Biochemist: The target is a YgjP-like metallopeptidase domain-containing protein: MKTLMIFGQNSEVIEQKSDRDSLEFRDNKIFITSYERDPGFLLREFLEDLLYTQLSEIYEEIRGEGKIDVFGNLDFEVVEKIDGRRERIAKLKGNKIIVKLSAVALPKGALKYVIAHEMAHILTKKHTKKFWKIVETIYPEFKAGLRDFMEYGKVASGVL

The starting design is a 63-residue minibinder: MDLFDMLEDAIEDDEDVAPEMIEIAIELVYKQSKYGFKYPKKVMKLVKKLLKKQGLSKYLKKR

The predicted pose of the binder on its target:
Amino acid sequence: MKTLMIFGQNSEVIEQKSDRDSLEFRDNKIFITSYERDPGFLLREFLEDLLYTQLSEIYEEIRGEGKIDVFGNLDFEVVEKIDGRRERIAKLKGNKIIVKLSAVALPKGALKYVIAHEMAHILTKKHTKKFWKIVETIYPEFKAGLRDFMEYGKVASGVL
Amino acid sequence: MDLFDMLEDAIEDDEDVAPEMIEIAIELVYKQSKYGFKYPKKVMKLVKKLLKKQGLSKYLKKR
Repeated sequence: MKTLMIFGQNSEVIEQKSDRDSLEFRDNKIFITSYERDPGFLLREFLEDLLYTQLSEIYEEIRGEGKIDVFGNLDFEVVEKIDGRRERIAKLKGNKIIVKLSAVALPKGALKYVIAHEMAHILTKKHTKKFWKIVETIYPEFKAGLRDFMEYGKVASGVL
Repeated sequence: MDLFDMLEDAIEDDEDVAPEMIEIAIELVYKQSKYGFKYPKKVMKLVKKLLKKQGLSKYLKKR
């Protein structure tokens, strides 16, 4: 039985053969029906889209709260590796937050913390008192998200 | 975003050490000690260095 963690919940991966290539995600189960395409590729495409969509939704939530407006629109890019560093889970580059695909395992509150963390780097580079005040302004409940980030093991710390 | 970089920043400048960084360091020790979480040795070396520098070595004792 193959499993993977999605937004802090274990999901079962079920592979099937059929006359179509598809992927369906429901009830913490991923059903991969493969015909011509590699199941691993189908899964990776799904996880990339799922993470990108969730990051975008969290960012729109932050924008709707009206706490900080340093860019009109931030975008996201989901990648497998950042600068060849195993422990780095996200970075800010221009108006884009680059996020490792493995972050899809994080609970949504931890993802919001990651976004707030990188948004704060728009205003300051170092992790000083100023940095943390900006993070708190963006995400007042950030400490719970940070604790989840530290708790979700290898992915949460970016040190896997 | 990277725990190692965060801890390096905190160690380099005692006057600007954010309380959040101290809370993070204590939490990492707690999770490793209490729940057996395995954090990289280089991260935990910086955690120990930060806590010692701040006079908080009491948090490094085993339960």

How does it sit?

Structural biologist: Our structures, and every verdict on whether a mutation helps or hurts binding, are computed rather than measured. Binder Met1 lies against the target's Ile89, Tyr113, Val114, His117 and Phe149, while its backbone hydrogen-bonds to Ile89, Ala90 and Glu118. Binder Asp2, Asp5 and Glu12 form salt bridges with the target's Arg85, Arg88 and Lys126, and the second helix runs across the target's Trp132, Leu146 and Met150. Throughout, residues numbered 85 or higher are the target's, and lower numbers are the binder's.

Biochemist: Take Tyr35 to Lys, in the second helix, where the tyrosine has no lasting target contact. Any binding benefit?

Structural biologist: None; it's a predicted liability. The mutant has no reliable placement on the target. Contacts don't explain that, though the ring may support the binder's own fold.

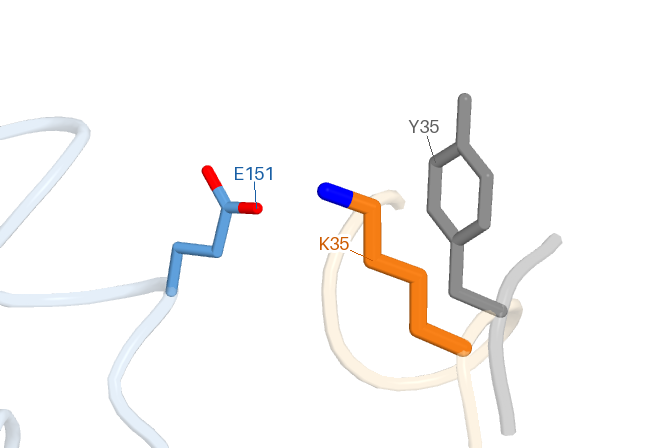
Tyr35 to Lys near target Glu151, overlaid on the earlier pose, with the old side chain gray, the new one orange and target residues blue. Each close-up shows one of several predicted models, with close polar atoms joined by dashes; the text follows the consensus of the predictions, so the two can differ.

Biochemist: Met1 to Ile comes with Met6 to Ile. Met1 lies by Tyr113 and Phe149, and Met6 touches the target's His117, His127 and Trp132. True or false: this mutant binds less tightly than the starting design.

Structural biologist: True, as predicted, and its position becomes uncertain. Isoleucine branches close to the backbone and may lack methionine's flexible reach, but either mutation could be responsible.

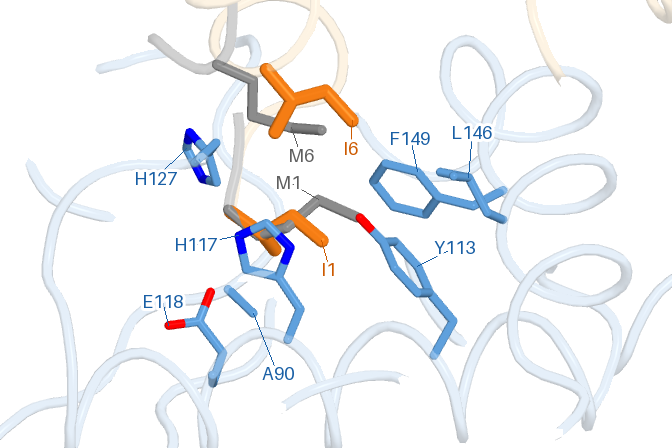
Met1 to Ile and Met6 to Ile, with target Tyr113, His117, His127 and Phe149.

Biochemist: Now Met6 to Ile, at that same histidine and tryptophan patch, with Ile22 to Leu, which has no regular target contact. A weaker or stronger partner?

Structural biologist: Weaker, the prediction suggests. Ile6 keeps both histidines but loses Trp132, and Leu22 stays off the target. Shorter reach at position 6 is a plausible cause, though it isn't isolated.

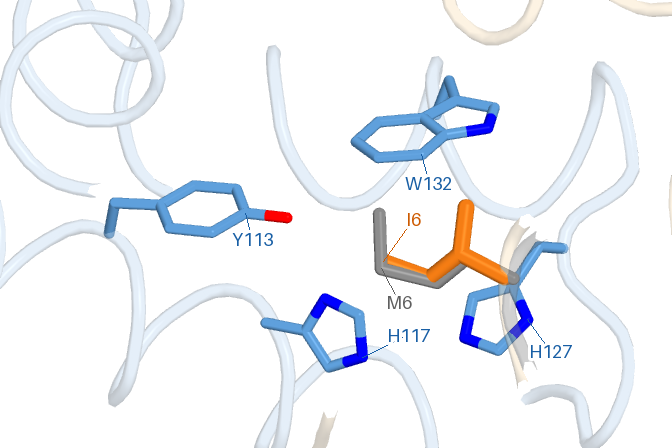
Met6 to Ile beside target His117, His127 and Trp132.

Biochemist: Glu20 rests against the target's Trp132 and Phe142. Does binding gain from Glu20 to Phe?

Structural biologist: No, it's predicted to suffer. The ring keeps those neighbors and adds Lys143 and Leu146, but the binder shifts and Met1 loses its contact and backbone hydrogen bonding with Ile89. The local gain seems to come at the expense of the fit elsewhere.

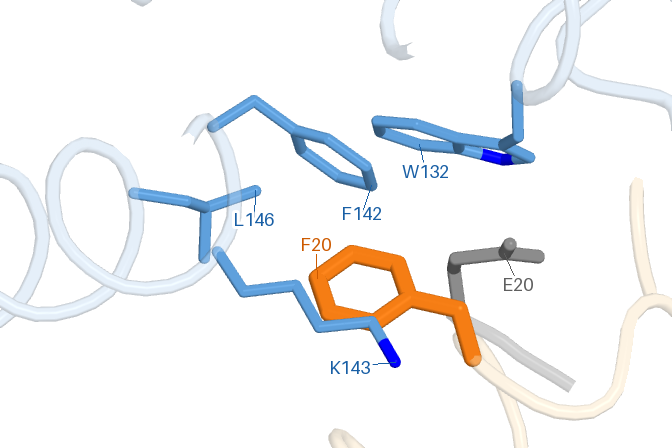
Glu20 to Phe among target Trp132, Phe142, Lys143 and Leu146.

Biochemist: Consider Met1 to Tyr, beside the target's Ile89 and Ala90, plus Glu15 to Asp, in a loop without steady contacts. True or false: binding is looser than for the best design so far.

Structural biologist: True, it's computed to be looser. Asp15 forms a salt bridge with Lys126 and touches Thr128, but the pose moves. Tyr1 lies against Arg88, His117 and His127, without the old backbone hydrogen bonds. The ring may not fit methionine's site, although the mutations can't be separated.

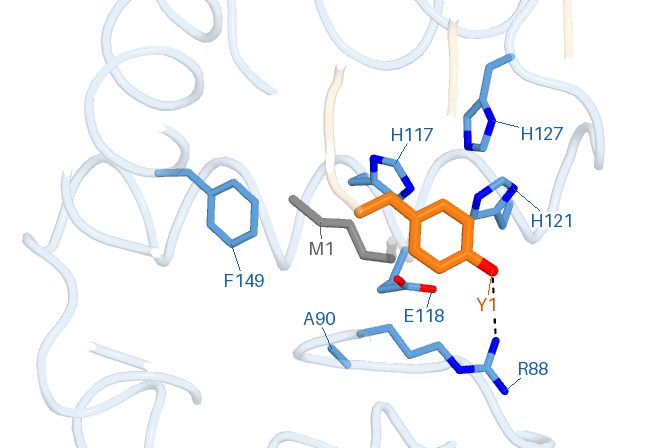
Met1 to Tyr with target Arg88, Ala90, His117 and His127.

Biochemist: Pro40, in a binder loop, touches the target's Val159. Does Pro40 to Leu make a weaker or stronger partner?

Structural biologist: Much weaker, by prediction, with no dependable pose. Proline restricts the backbone, so it may hold this loop in shape in a way leucine can't.

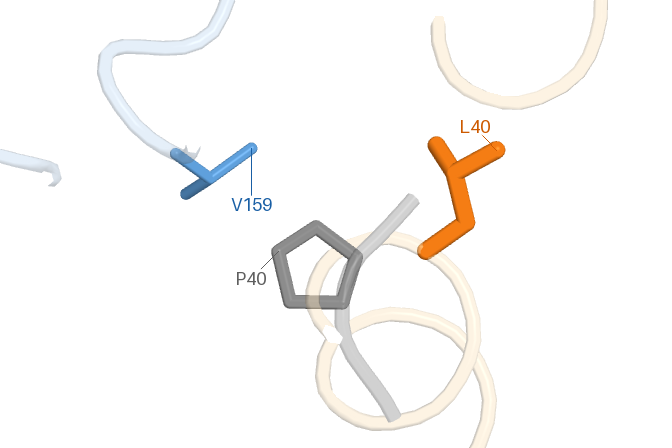
Pro40 to Leu near target Val159, overlaid on the earlier pose.

Biochemist: Asp13, in the first helix, has no consistent target contact. Any benefit from Asp13 to Glu?

Structural biologist: Yes, a predicted benefit. This becomes the best design so far, and later mutants carry Glu13. It only grazes Thr128, and binder Lys31 loses its salt bridge to Glu151, so the contacts hardly explain the gain. Glutamate generally suits helices better than aspartate, which may contribute.

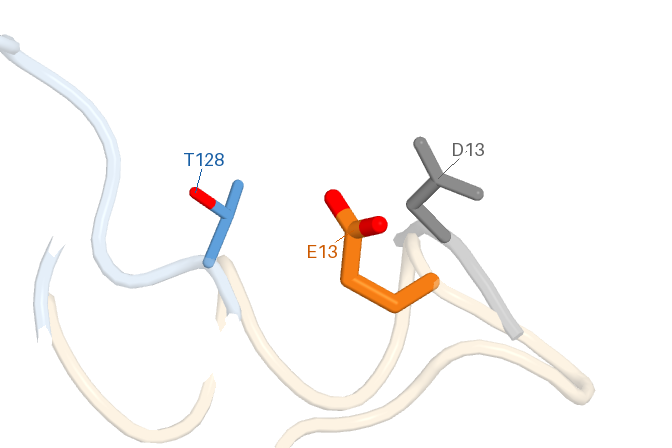
Asp13 to Glu near target Thr128.

Biochemist: Leu28 to Phe is paired with Pro40 to Arg. Leu28 touches the target's Met150, while Pro40 now has no stable contact. True or false: this mutant binds less tightly than the best design so far.

Structural biologist: True, and the predicted loss is large. No convincing pose emerges. The ring could crowd the helix, or the loop could miss its proline, as the Leu40 mutant suggests.

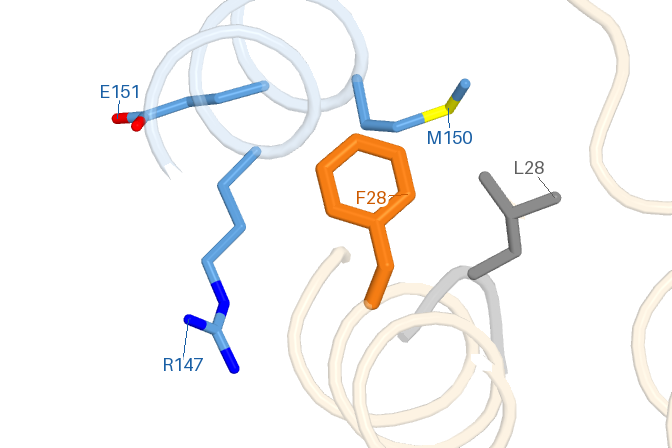
Leu28 to Phe with target Arg147, Met150 and Glu151.

Biochemist: Ala18 sits in a loop against the target's Lys129 and Trp132. Is Ala18 to Ser weaker or stronger?

Structural biologist: Weaker, in the prediction. Serine stays against Lys129 and trades nonpolar contact with Trp132 for a hydrogen bond. That bond may not repay the cost of taking a hydroxyl out of water.

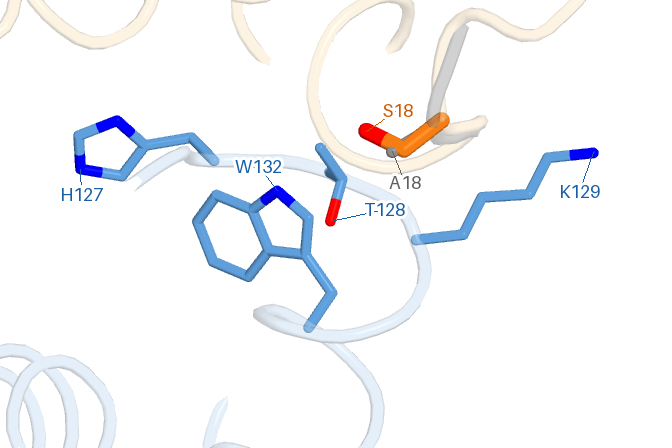
Ala18 to Ser beside target Lys129 and Trp132.

Biochemist: Met1 currently touches the target's Ile89, Tyr113, His117 and Phe149. Is anything gained by Met1 to Gln alone?

Structural biologist: Nothing; a loss is predicted. Gln1 keeps Ile89 and His117 but leaves Tyr113 and Phe149, and its backbone bonds to His117 instead of Ile89, Ala90 and Glu118. Glutamine has similar length, but its polar tip probably suits this nonpolar site poorly and unsettles the backbone.

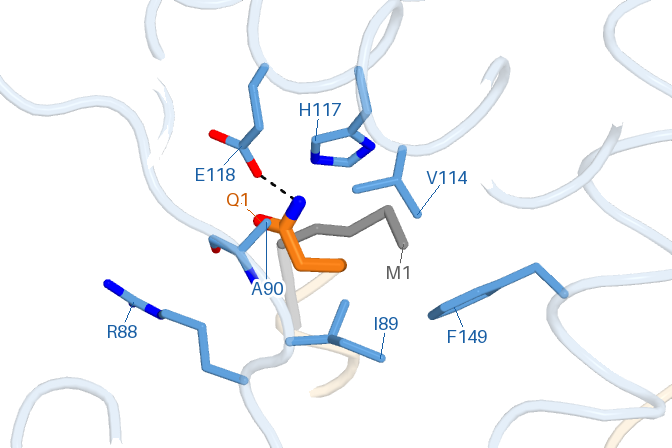
Met1 to Gln with target Ile89, Ala90, His117, Glu118 and Phe149.

Biochemist: Take Pro19 to Ser with Lys38 to Pro. Pro19 leans on the target's Lys129, and Lys38 just brushes Lys154. True or false: the mutant binds less tightly than the best design so far.

Structural biologist: False; predicted binding is roughly equal, and neither mutation is kept. Ser19 lets go of Lys129, while Pro38 still skims Lys154. Both contacts look peripheral, unless the effects cancel.

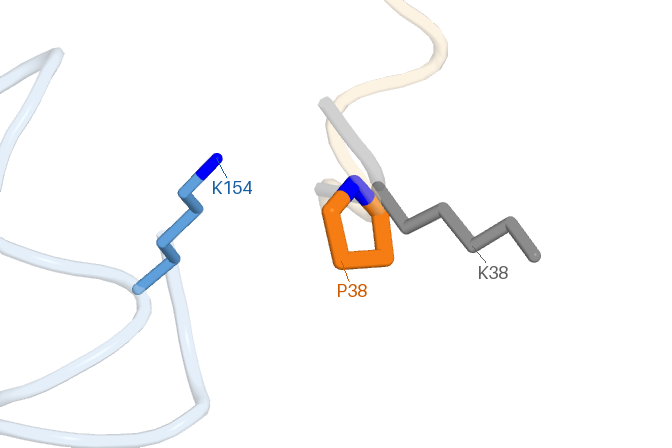
Lys38 to Pro near target Lys154.

Biochemist: Met21 in the second helix contacts the target's Trp132. Does Met21 to Leu weaken or strengthen the pairing?

Structural biologist: It's predicted to weaken it greatly, leaving no trustworthy pose. Both residues are hydrophobic, so shape is the likely issue: methionine's unbranched chain may fit beside the tryptophan where leucine's fork cannot.

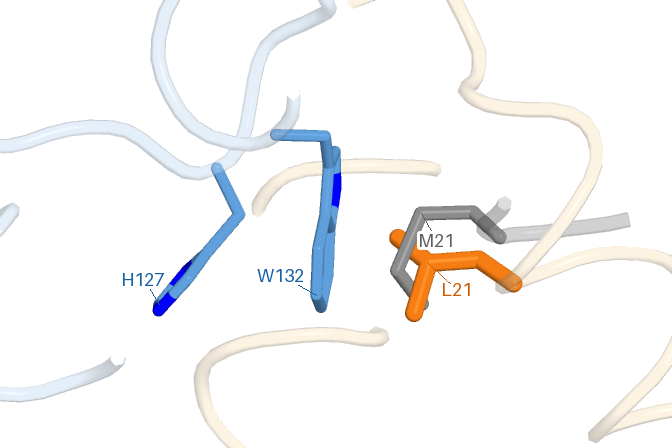
Met21 to Leu with target His127 and Trp132.

Biochemist: What about Met1 to Thr, at the Ile89 and Phe149 site, with Lys31 to Tyr, where the lysine touches the target's Glu151? Any benefit?

Structural biologist: No predicted benefit or harm, and the pair isn't adopted. Thr1 loses most of methionine's side-chain contacts but keeps His117 and the backbone hydrogen bonds to Ile89, Ala90 and Glu118. Tyr31 lies on Met150. Those backbone bonds may be what matters most at position 1, or Tyr31 may offset a loss.

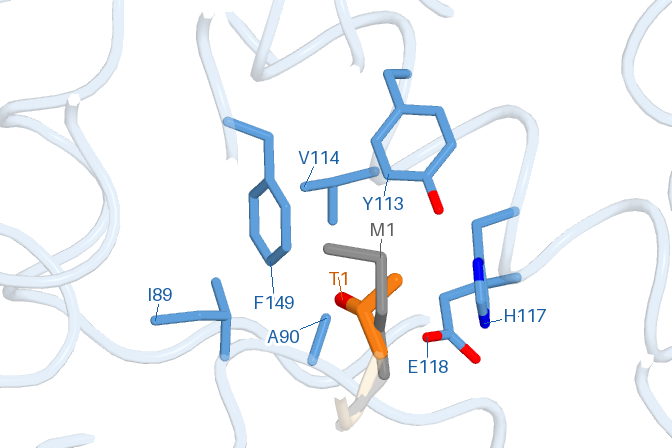
Met1 to Thr with target Ile89, Ala90, His117 and Glu118.

Biochemist: Leu28 to Tyr changes a residue resting on the target's Met150. True or false: it binds less tightly than the best design so far.

Structural biologist: True, far less tightly in the prediction. Tyr28 keeps Met150 and reaches Leu160, but binder Ile24 loses Trp132, and Lys31 and Phe37 lose Glu151. The larger ring probably pries its neighbors away, which would also fit the Phe28 mutant.

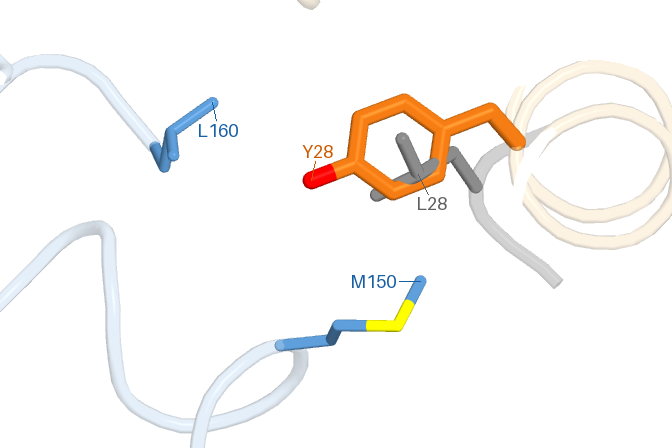
Leu28 to Tyr beside target Met150 and Leu160.

Biochemist: Met6 to Ser comes with Lys42 to Arg. Met6 spans His117, His127 and Trp132; Lys42 forms a salt bridge with the target's Glu87, close to the like-charged Arg85. Weaker or stronger?

Structural biologist: Weaker, as modelled. Ser6 hydrogen-bonds to His127 but reaches neither His117 nor Trp132. Arg42 keeps both the salt bridge and the positive neighbor. I suspect the lost packing at position 6, though both changed together.

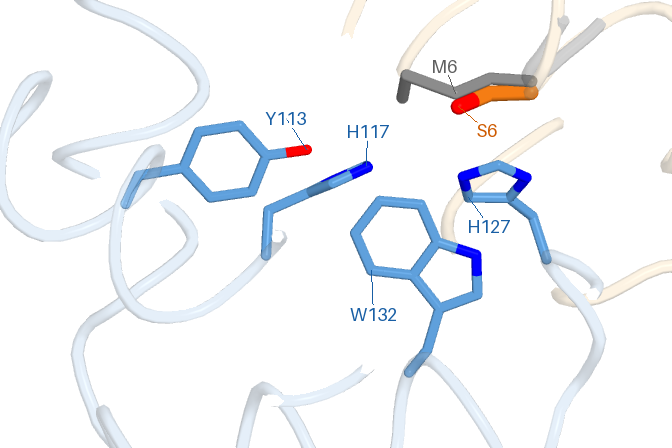
Met6 to Ser with target His117, His127 and Trp132.

Biochemist: Suppose Met1 to Ser, at the site by Ile89 and Ala90, joins Ala18 to Ser, by Lys129 and Trp132. Does binding benefit?

Structural biologist: No, the pair is a predicted handicap. Ser1 makes no lasting contact, Ser18 keeps only Lys129, and binder Lys42 loses its salt bridge to Glu87. Ser18 was already unfavorable alone, so the share due to the detached chain end is unclear.

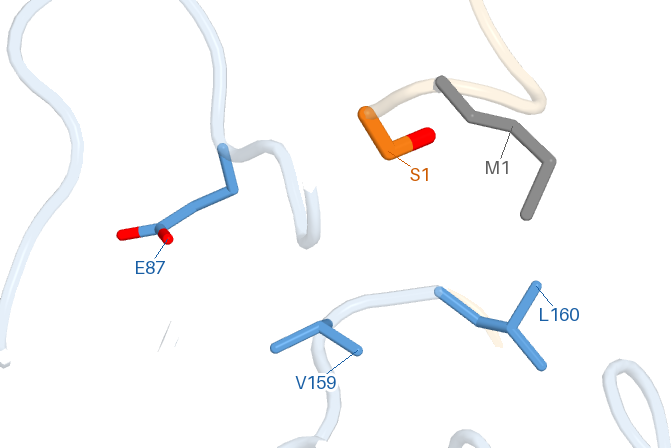
Met1 to Ser with target Glu87, Val159 and Leu160, the old binder overlaid on the new pose.

Biochemist: Lys42 to Trp replaces the lysine that pairs with Glu87 near Arg85. True or false: this mutant binds less tightly than the best design so far.

Structural biologist: True, according to the prediction. Trp42 lies against Arg86, and the Glu87 salt bridge is gone. So are the bridges from binder Asp2 to Arg85 and Asp5 to Arg88, and Met1's backbone bonding to Ile89. A bulky neutral ring seems to disrupt this charged network.

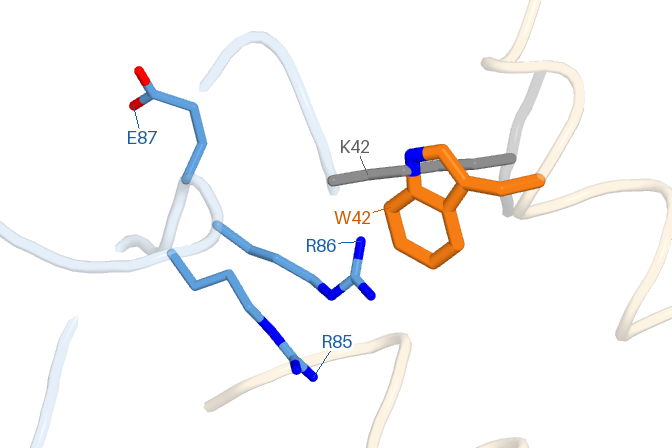
Lys42 to Trp with target Arg85, Arg86 and Glu87.

Biochemist: Lys31 to Leu is combined with Phe37 to Ile. Both old residues touch the target's Glu151. A weaker or stronger partner?

Structural biologist: Stronger, the prediction indicates, so both are kept. Each still touches Glu151, and Leu31 also reaches Met150. Leucine may extend the nonpolar cover over that methionine at little cost, since Lys31 had already lost its salt bridge. Neither mutation can be credited alone.

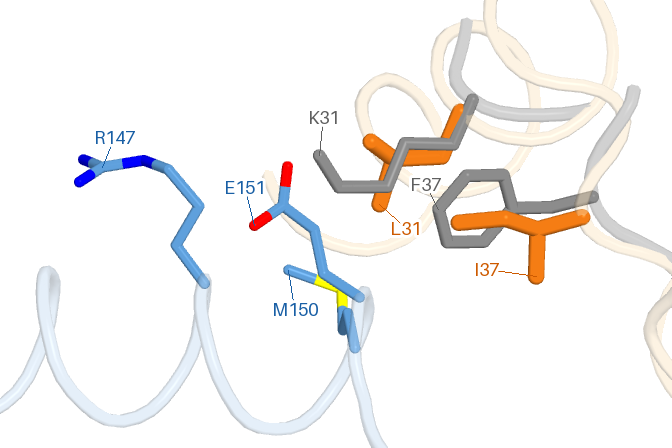
Lys31 to Leu and Phe37 to Ile with target Arg147, Met150 and Glu151.

Biochemist: Which design is best overall?

Structural biologist: The one carrying Asp13 to Glu, Lys31 to Leu and Phe37 to Ile. It has a confidently modelled interface and is predicted to bind far better than the start: MDLFDMLEDAIEEDEDVAPEMIEIAIELVYLQSKYGIKYPKKVMKLVKKLLKKQGLSKYLKKR

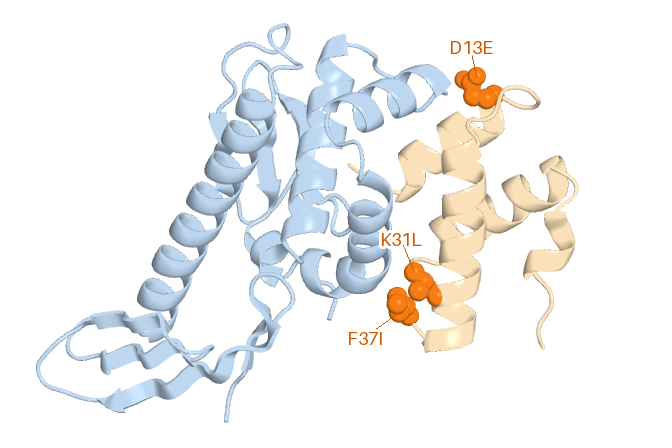
The final complex, with the target pale blue, the binder pale orange and side chains that differ from the start as orange spheres.

Biochemist: So what does this target want from a binder?

Structural biologist: The predictions favor a first residue whose backbone hydrogen-bonds to the target's Ile89, Ala90 and Glu118. Methionine does that while reaching Tyr113 and Phe149; threonine is tolerated alongside Tyr31. Around the target's Trp132, they favor flexible methionines at binder positions 6 and 21, with a small nonpolar Ala18 nearby. Over Met150, they favor medium-sized aliphatic residues, Ile24, Leu28 and Leu31, with Ile37 beside Glu151.

The best design also offers acidic side chains to the target's positive rim: Asp2 and Asp5 to Arg85 and Arg88, Glu12 to Lys126, Asp16 to Lys129 and Glu23 to Lys143, though none of these is tested by mutation. Glu13, Tyr35 and Pro40 are favored too, perhaps for the binder's own shape.

The predictions argue against large rings at positions 20, 28 and 42, leucine at 21, serine at 18 and glutamine at 1. A new local contact tends to be a poor trade when it dislodges those already holding the binder in place.